Mutating an antibody Fv against a Cronobacter immunity protein

The target is a contact-dependent growth inhibition system immunity protein from Cronobacter.

Target sequence: MINFRTTIGSTNVDKEYSKLSPLEQWFESMLDVPFDEFTIEDLCRSVRQKLCINYLLSKVLDVLKEDPMAGENYDGELIAAIAALKATDVESQAEIFQKIKSRINTIDISSVDEELKKDIVTINEIIT

Starting Fv, numbered sequentially along each chain: VH: QVQLQESGPGLVKPSETLSLTCTVSGFSEDDLHDHWVRQAPGKGLEWLGVINDGGSHKYNTPFTSRLTISVDTSKNQFSLKLSSVTAADTAVYYCARSKLGTFVHWGQGTLVTVSS VL: EIVLTQSPDFQSVTPKEKVTITCRASQSVGFLLHWYQQKPDQSPKLLIKHATELESGIPSRFSGSGSGTDFTLTINSLEAEDAATYYCQQGYEFPRTFGQGTKLEIK

Computed backbone of the complex, before any changes:
């Protein structure tokens, strides 16, 4: 089982829970959740925060294979999170990331808004 | 408005290294990518490679062993080195800058001739 | 790598006529297909981005269509200044590739 505890570990061992920010509280609550059991919302948040990207890209690919428009709060939320990644975030997993690009590029452009179109173009510009 | 200008020797001997610099002037946007493209006389456009401002790069497959693209952000320059050249490398060399997947800015091009 | 095949290679055209140039990709490139014009001794100039979007400053007689593998550049009423070589280019994957070019001449 790969999770945040086995990869990063707790970063707030000596702090009171009530003094943690909402993001820190979320991270502590997720420590023991296996990566393959992440909800769409937790996956999107993890990608936006750039947490364990080298381990999470395979889960990202699996989710996109089922639904390239995956998201909790809106269609394409996961794509939007991926579009914020830099080449250095994904370079250790270039092969998986290329498969992610290929899956995203199957989307029918006539069904997407301008913001999602911009995110797709941005992802295709990431050098791997 | 962005302007690109190639500079470097127009004549290179076979087996030597072709070396070019592209100087970028004018307002520069974030997240642009810098490319080299060439065109042999009477032929089409051939993409050589790309580099971003973080130093990540990709080279076209036939050139991976001979090509180096580098960036010097302090001078607003990026460069091309192509080693072990032959007559087949004679071409007009363009530097170009892409935005959202398109080559929106091009230099004027410089002819490099490989000859004894 | 993705091969882009343009048709025709060459066309001699009468002014005011409609011209159609095609670009076929060896695999789908979605909407990430772009068109450039290159006049003799000049660098290429972007005409159409993302299959259908006219670049700023380009005359409205130019238009682009298509998606996936089949794309078309149209010049609705050819002007003498449109004599040039036209290239398609894909932004779908690295390496970036260009079509072989289509040369237009005025009759």
């Amino acid at each position: 089982m790969i999770n945040f505890r086995t990869t990063i570990g707790s970063t707030n061992v000596d702090k009171e829970y009530s003094k943690l920010s909402p993001l820190e509280q979320w991270f502590e609550s997720m420590l023991d959740v296996p990566f393959d059991e992440f909800t769409i919302e937790d996956l999107c948040r993890s990608v936006r925060q750039k947490l364990c990207i080298n381990y999470l890209l395979s889960k990202v690919l699996d989710v996109l294979k089922e639904d390239p428009m995956a998201g909790e709060n809106y269609d394409g939320e996961l794509i939007a999170a991926i579009a914020a990644l830099k080449a250095t975030d994904v370079e250790s997993q270039a092969e998986i990331f290329q498969k992610i690009k290929s899956r995203i590029n199957t989307i029918d452009i006539s069904s997407v808004d301008e913001e999602l179109k911009k995110d797709i173009v941005t992802i295709n510009e990431i050098i791997t | 408005q962005v302007q690109l200008q190639e500079s470097g020797p127009g004549l290179v001997k076979p087996s030597e290294t072709l070396s070019l610099t592209c100087t970028v002037s004018g307002f520069s946007e974030d997240d642009l990518h810098d490319h080299w493209v060439r065109q042999a006389p009477g032929k089409g456009l051939e993409w050589l490679g790309v580099i971003n401002d973080g130093g990540s790069h990709k080279y076209n497959t036939p050139f991976t062993s001979r090509l180096t693209i580098s960036v010097d952000t302090s001078k607003n320059q990026f460069s091309l080195k192509l080693s072990s050249v032959t007559a087949a490398d004679t071409a007009v060399y363009y530097c170009a800058r892409s935005k959202l997947g398109t080559f929106v800015h091009w230099g004027q091009g410089t002819l490099v001739t490989v000859s004894s | 790598e993705i091969v882009l095949t343009q048709s025709p290679d060459f066309q001699s055209v009468t002014p005011k006529e409609k011209v159609t140039i095609t670009c076929r990709a060896s695999q789908s490139v979605g909407f990430l297909l772009h068109w450039y014009q290159q006049k003799p001794d000049q660098s290429p100039k972007l005409l159409i981005k993302h299959a259908t979007e006219l670049e700023s400053g380009i005359p409205s007689r130019f238009s682009g269509s298509g998606s996936g593998t089949d794309f078309t550049l149209t010049i609705n009423s050819l002007e003498a200044e449109d004599a040039a070589t036209y290239y398609c280019q894909q932004g779908y994957e690295f390496p970036r590739t260009f079509g072989q070019g289509t040369k237009l001449e005025i009759k």

All structures and effects on binding described here come from computation, not from experiment.

1. Problem: What happens when VH Ser98 to Asp and VL Tyr92 to Val enter the starting template together? Solution: The pair is predicted to be tolerated, without gain, so the template stays. Val92 keeps tyrosine's contact with target Asn105, while Asp98 puts a negative charge beside target Glu125, which serine only grazes. Opposing effects could be cancelling.

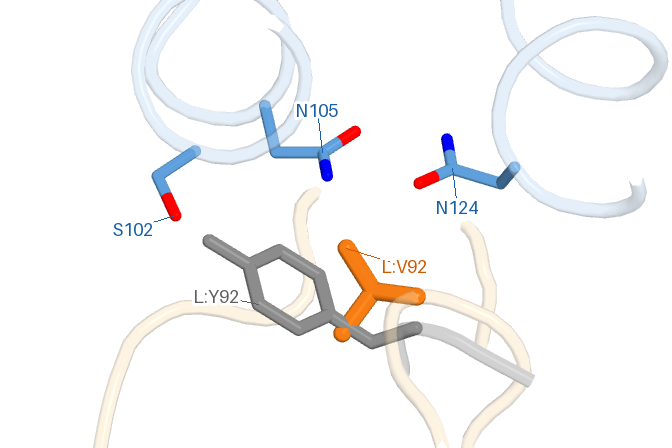
VL Tyr92 to Val, with the old side chain gray, the new one orange, and target Ser102, Asn105 and Asn124 blue. Here and below, any dashes link polar atoms that lie close in one sampled model; the text follows the consensus of the predictions, so the two can differ.

2. Problem: How does VH Gly101 to Gln fare? Solution: Computed binding goes down sharply, and the mutant is dropped. The glycine backbone hydrogen-bonds to target Glu125, whereas the mutant cannot be placed reliably on the target. There may be no room for a long side chain here.

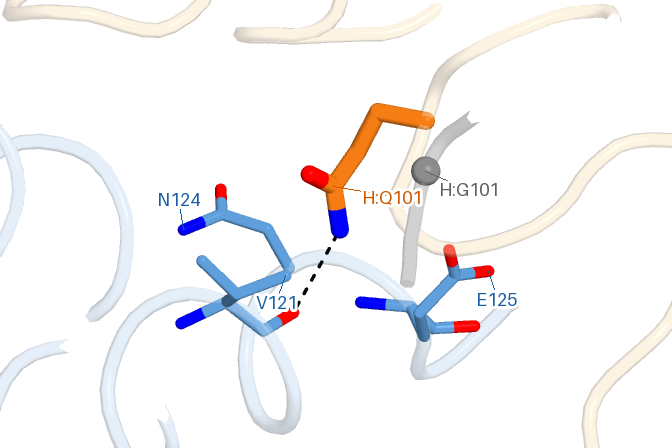
VH Gly101 to Gln, with target Val121, Asn124 and Glu125.

3. Problem: What does VL Tyr92 to Ile do? Solution: Predicted affinity increases, and this mutant becomes the template. Both residues rest against target Asn105, so the contacts do not explain the gain, though an aromatic ring seems unnecessary there.

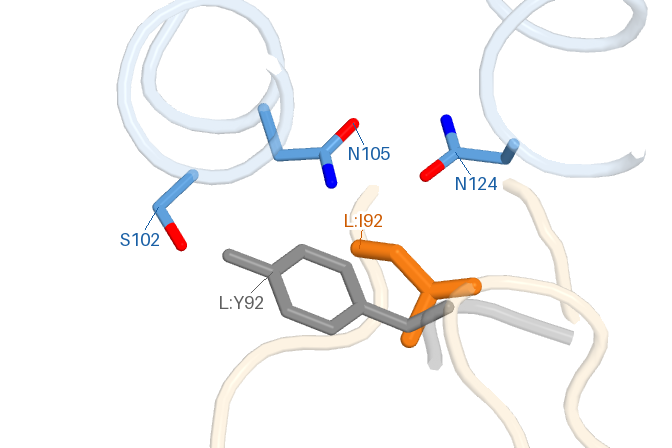
VL Tyr92 to Ile, with target Ser102, Asn105 and Asn124.

4. Problem: What follows from VL Leu32 to Arg? Solution: It is predicted to be severely damaging, and the template stands. Leucine lies against target Val121 and Asn124, while arginine yields no dependable complex. A long, charged side chain probably suits the nonpolar valine poorly.

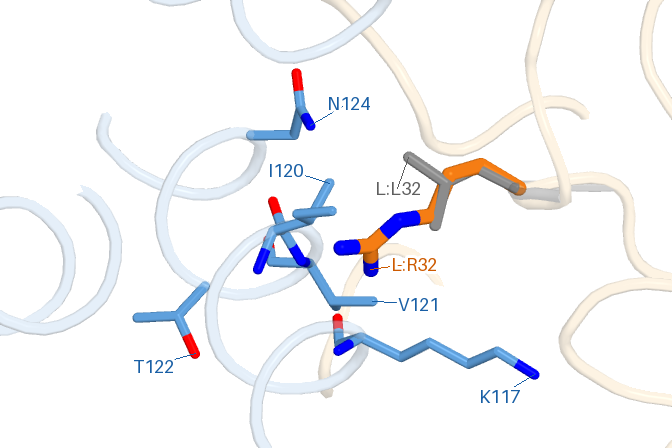
VL Leu32 to Arg, overlaid on the template's pose, with target Lys117, Ile120, Val121, Thr122 and Asn124.

5. Problem: How does VH His33 to Pro compare with the template? Solution: Computed binding holds about level, and histidine stays. Proline gives up histidine's contact with target Ile127 and only brushes target Glu125. That glutamate gains hydrogen bonds from VH Ser98 and the VH Gly101 backbone but loses its salt bridge to VL Arg96, so the changes may balance.

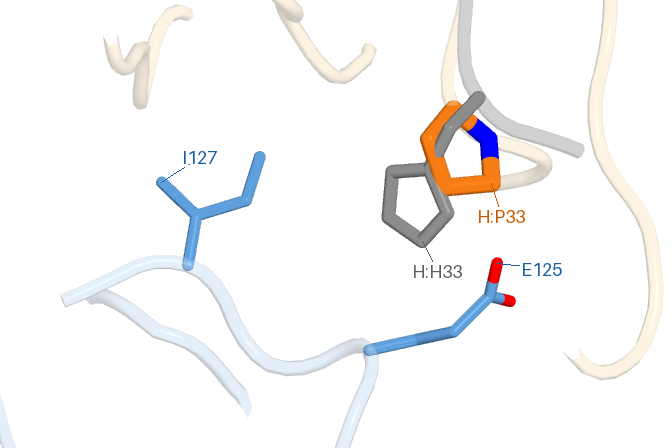
VH His33 to Pro, with target Glu125 and Ile127.

6. Problem: What about VH His33 to Phe? Solution: This is predicted to be tolerated, leaving the template unchanged. Either ring covers target Glu125 and Ile127, and an added hydrogen bond from the VH Gly101 backbone to that glutamate brings no evident benefit.

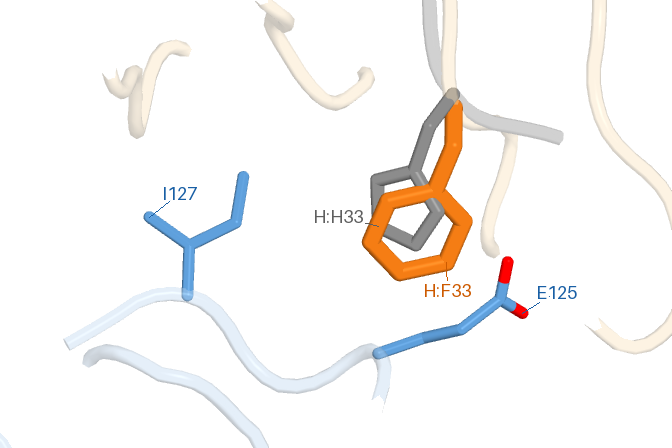
VH His33 to Phe, with target Glu125 and Ile127.

7. Problem: What is the effect of VH Ser56 to Tyr? Solution: Predicted affinity decreases steeply, so serine is retained. It sits against target Ile127, and with tyrosine the model finds no convincing arrangement. The ring may be too bulky for this part of CDR-H2.

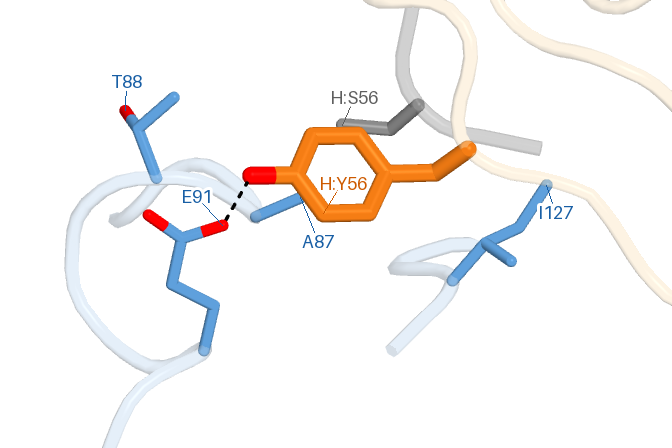
VH Ser56 to Tyr, with target Ala87, Thr88, Glu91 and Ile127.

8. Problem: How does VH Gly101 to Gln fare now that the template carries VL Ile92? Solution: Again it is predicted to be highly damaging and is discarded. Glycine only skims target Val121 and Glu125 here, yet the mutant has no reliable placement. Glycine's small size or backbone flexibility may matter more than its contacts.

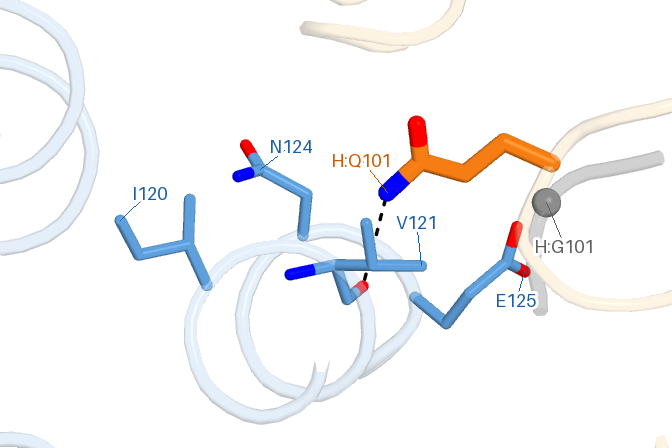
VH Gly101 to Gln, with target Ile120, Val121, Asn124 and Glu125.

9. Problem: What comes of pairing VL Glu53 to Asp with VL Phe94 to Leu? Solution: Computed binding goes far down, and neither is kept. In the template, Glu53 lies near the similarly charged target Glu114, and Phe94 leans on target Ile127. The mutant's structure is uncertain, and neither mutation can be blamed alone.

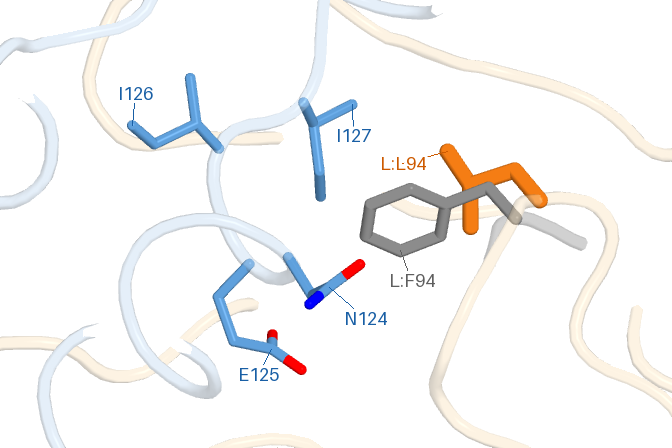
VL Phe94 to Leu, with target Asn124, Glu125, Ile126 and Ile127.

10. Problem: What do VH Leu100 to Val and VL Phe94 to Ile do together? Solution: Predicted affinity decreases greatly, so the template stays. Leu100 meets target Val121 and Phe94 meets target Ile127, but the mutant gives no trustworthy complex. Smaller side chains, branched near the backbone, might fail to preserve either hydrophobic contact.

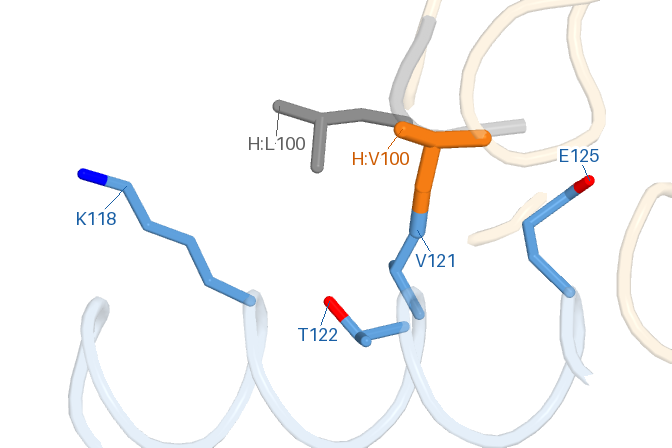
VH Leu100 to Val, with target Lys118, Val121, Thr122 and Glu125.

11. Problem: What follows from VL Phe94 to Tyr? Solution: The mutation is predicted to be advantageous and joins the template. Tyrosine keeps the ring against target Ile127, adds contact with target Glu125 and hydrogen-bonds to its backbone. VH His33 and VH Ser98 also gain hydrogen bonds to that residue. The hydroxyl plausibly supplies a polar anchor without sacrificing packing.

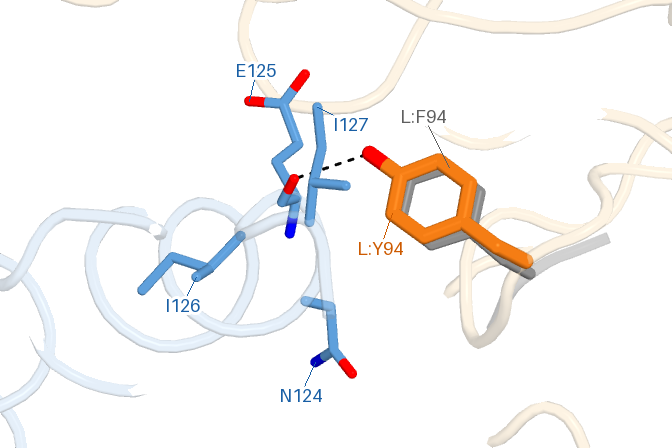
VL Phe94 to Tyr, with target Asn124, Glu125, Ile126 and Ile127.

12. Problem: How does VH Asp31 to Ala fare alongside VH Gly101 to Glu? Solution: Computed binding goes down heavily, and the mutant is set aside. Asp31 forms a salt bridge with target Lys86, and Gly101 lightly touches target Val121 and Glu125; the mutant cannot be positioned with confidence. Crowding at VH position 101 would match the glutamine results, though charge repulsion or the missing bridge could contribute.

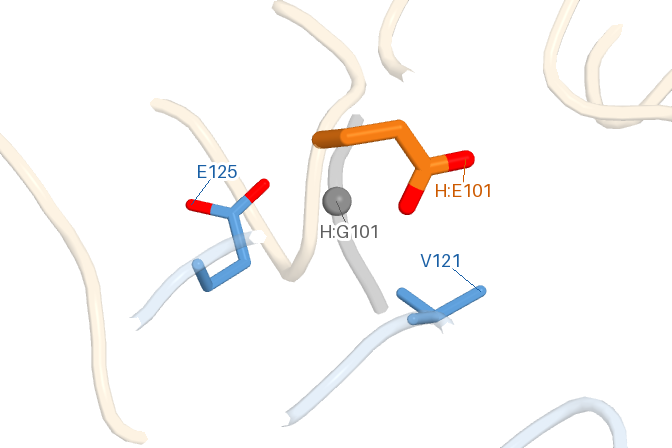
VH Gly101 to Glu, with target Val121 and Glu125.

13. Problem: What comes of VH Asp31 to Asn with VH His33 to Tyr? Solution: Predicted affinity increases, and both enter the template. Asn31 replaces the salt bridge to target Lys86 with a hydrogen bond. Tyr33 still covers target Glu125 and Ile127 but lacks histidine's bond to the glutamate's backbone. These contacts offer no clear reason for the gain, and neither mutation is tested alone.

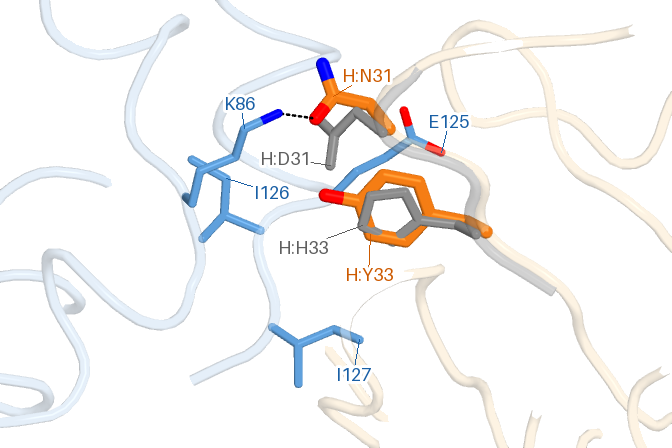
VH His33 to Tyr and VH Asp31 to Asn, with target Lys86, Glu125, Ile126 and Ile127.

14. Problem: What is the effect of VH Ile51 to His plus VH Ser56 to Val? Solution: The pair is predicted to be strongly damaging and is not adopted. Position 51 remains marginal to target Ile127. Val56 keeps serine's contact with that residue and reaches target Ala87, while VH Lys58 gains a hydrogen bond to the target Thr128 backbone. The added contacts leave the loss unexplained.

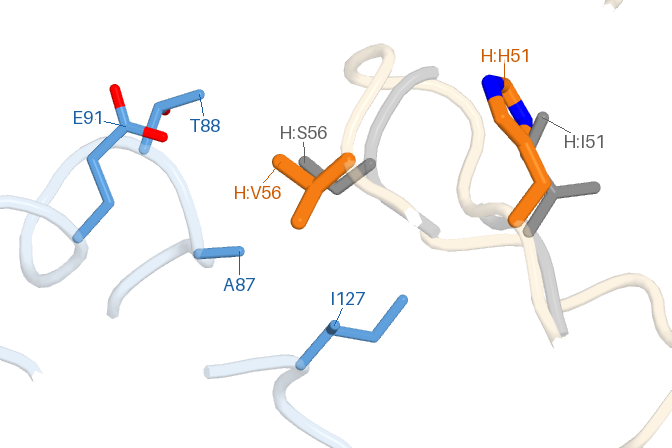
VH Ser56 to Val and VH Ile51 to His, with target Ala87, Thr88, Glu91 and Ile127.

15. Problem: What happens with VH Asn52 to Asp and VH Ser98 to Thr? Solution: Computed binding goes up, and both are kept. Asp52 preserves the contact with target Ile127, and Thr98 the hydrogen bond to target Glu125. VH Lys58 gains a bond to the target Thr128 backbone as VH Ser56 leaves target Ile127. That bond also appears in the previous mutant, so it does not guarantee a gain, and the credit cannot be divided.

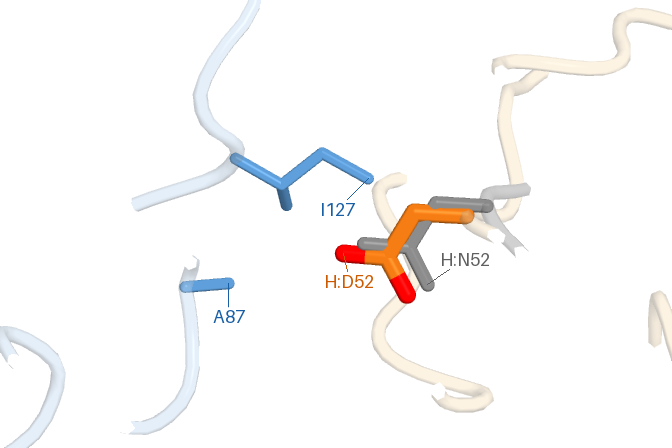
VH Asn52 to Asp, with target Ala87 and Ile127.

The best design overall has far higher predicted affinity than the start and a confidently modelled interface. It carries VH Asn31, Tyr33, Asp52 and Thr98, with VL Ile92 and Tyr94.

Final sequence: VH: QVQLQESGPGLVKPSETLSLTCTVSGFSEDNLYDHWVRQAPGKGLEWLGVIDDGGSHKYNTPFTSRLTISVDTSKNQFSLKLSSVTAADTAVYYCARTKLGTFVHWGQGTLVTVSS VL: EIVLTQSPDFQSVTPKEKVTITCRASQSVGFLLHWYQQKPDQSPKLLIKHATELESGIPSRFSGSGSGTDFTLTINSLEAEDAATYYCQQGIEYPRTFGQGTKLEIK

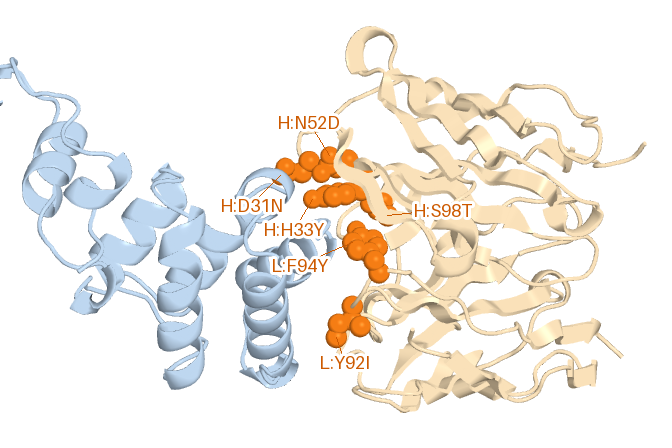
The final complex, with the target pale blue, the binder pale orange and the mutated side chains as orange spheres.

The predictions favor a binder that surrounds target Ile127 with rings and other close contacts, from VH Tyr33, Val50 and Asp52 and VL Tyr94. They also favor uncharged hydrogen-bond donors for target Glu125: VL Tyr94, VH Thr98 and the VH Gly101 backbone. Along the target's helices, hydrophobic VL Phe31 and Leu32 cover target Val121, and VL Ile92 meets target Asn105. VH Asn31, VH Lys58 and VL Arg96 add hydrogen bonds to target Lys86, Thr128 and Asn124, respectively. Only VL Ile92 and Tyr94 show their predicted benefit in isolation, while VH position 33 accepts varied side chains.

The predictions argue against a long side chain at VH position 101, arginine at VL position 32 and tyrosine at VH position 56. Less certainly, because the evidence comes from paired mutations, they favor keeping VH Ile51 and Leu100 and avoiding an aliphatic replacement for the ring at VL position 94.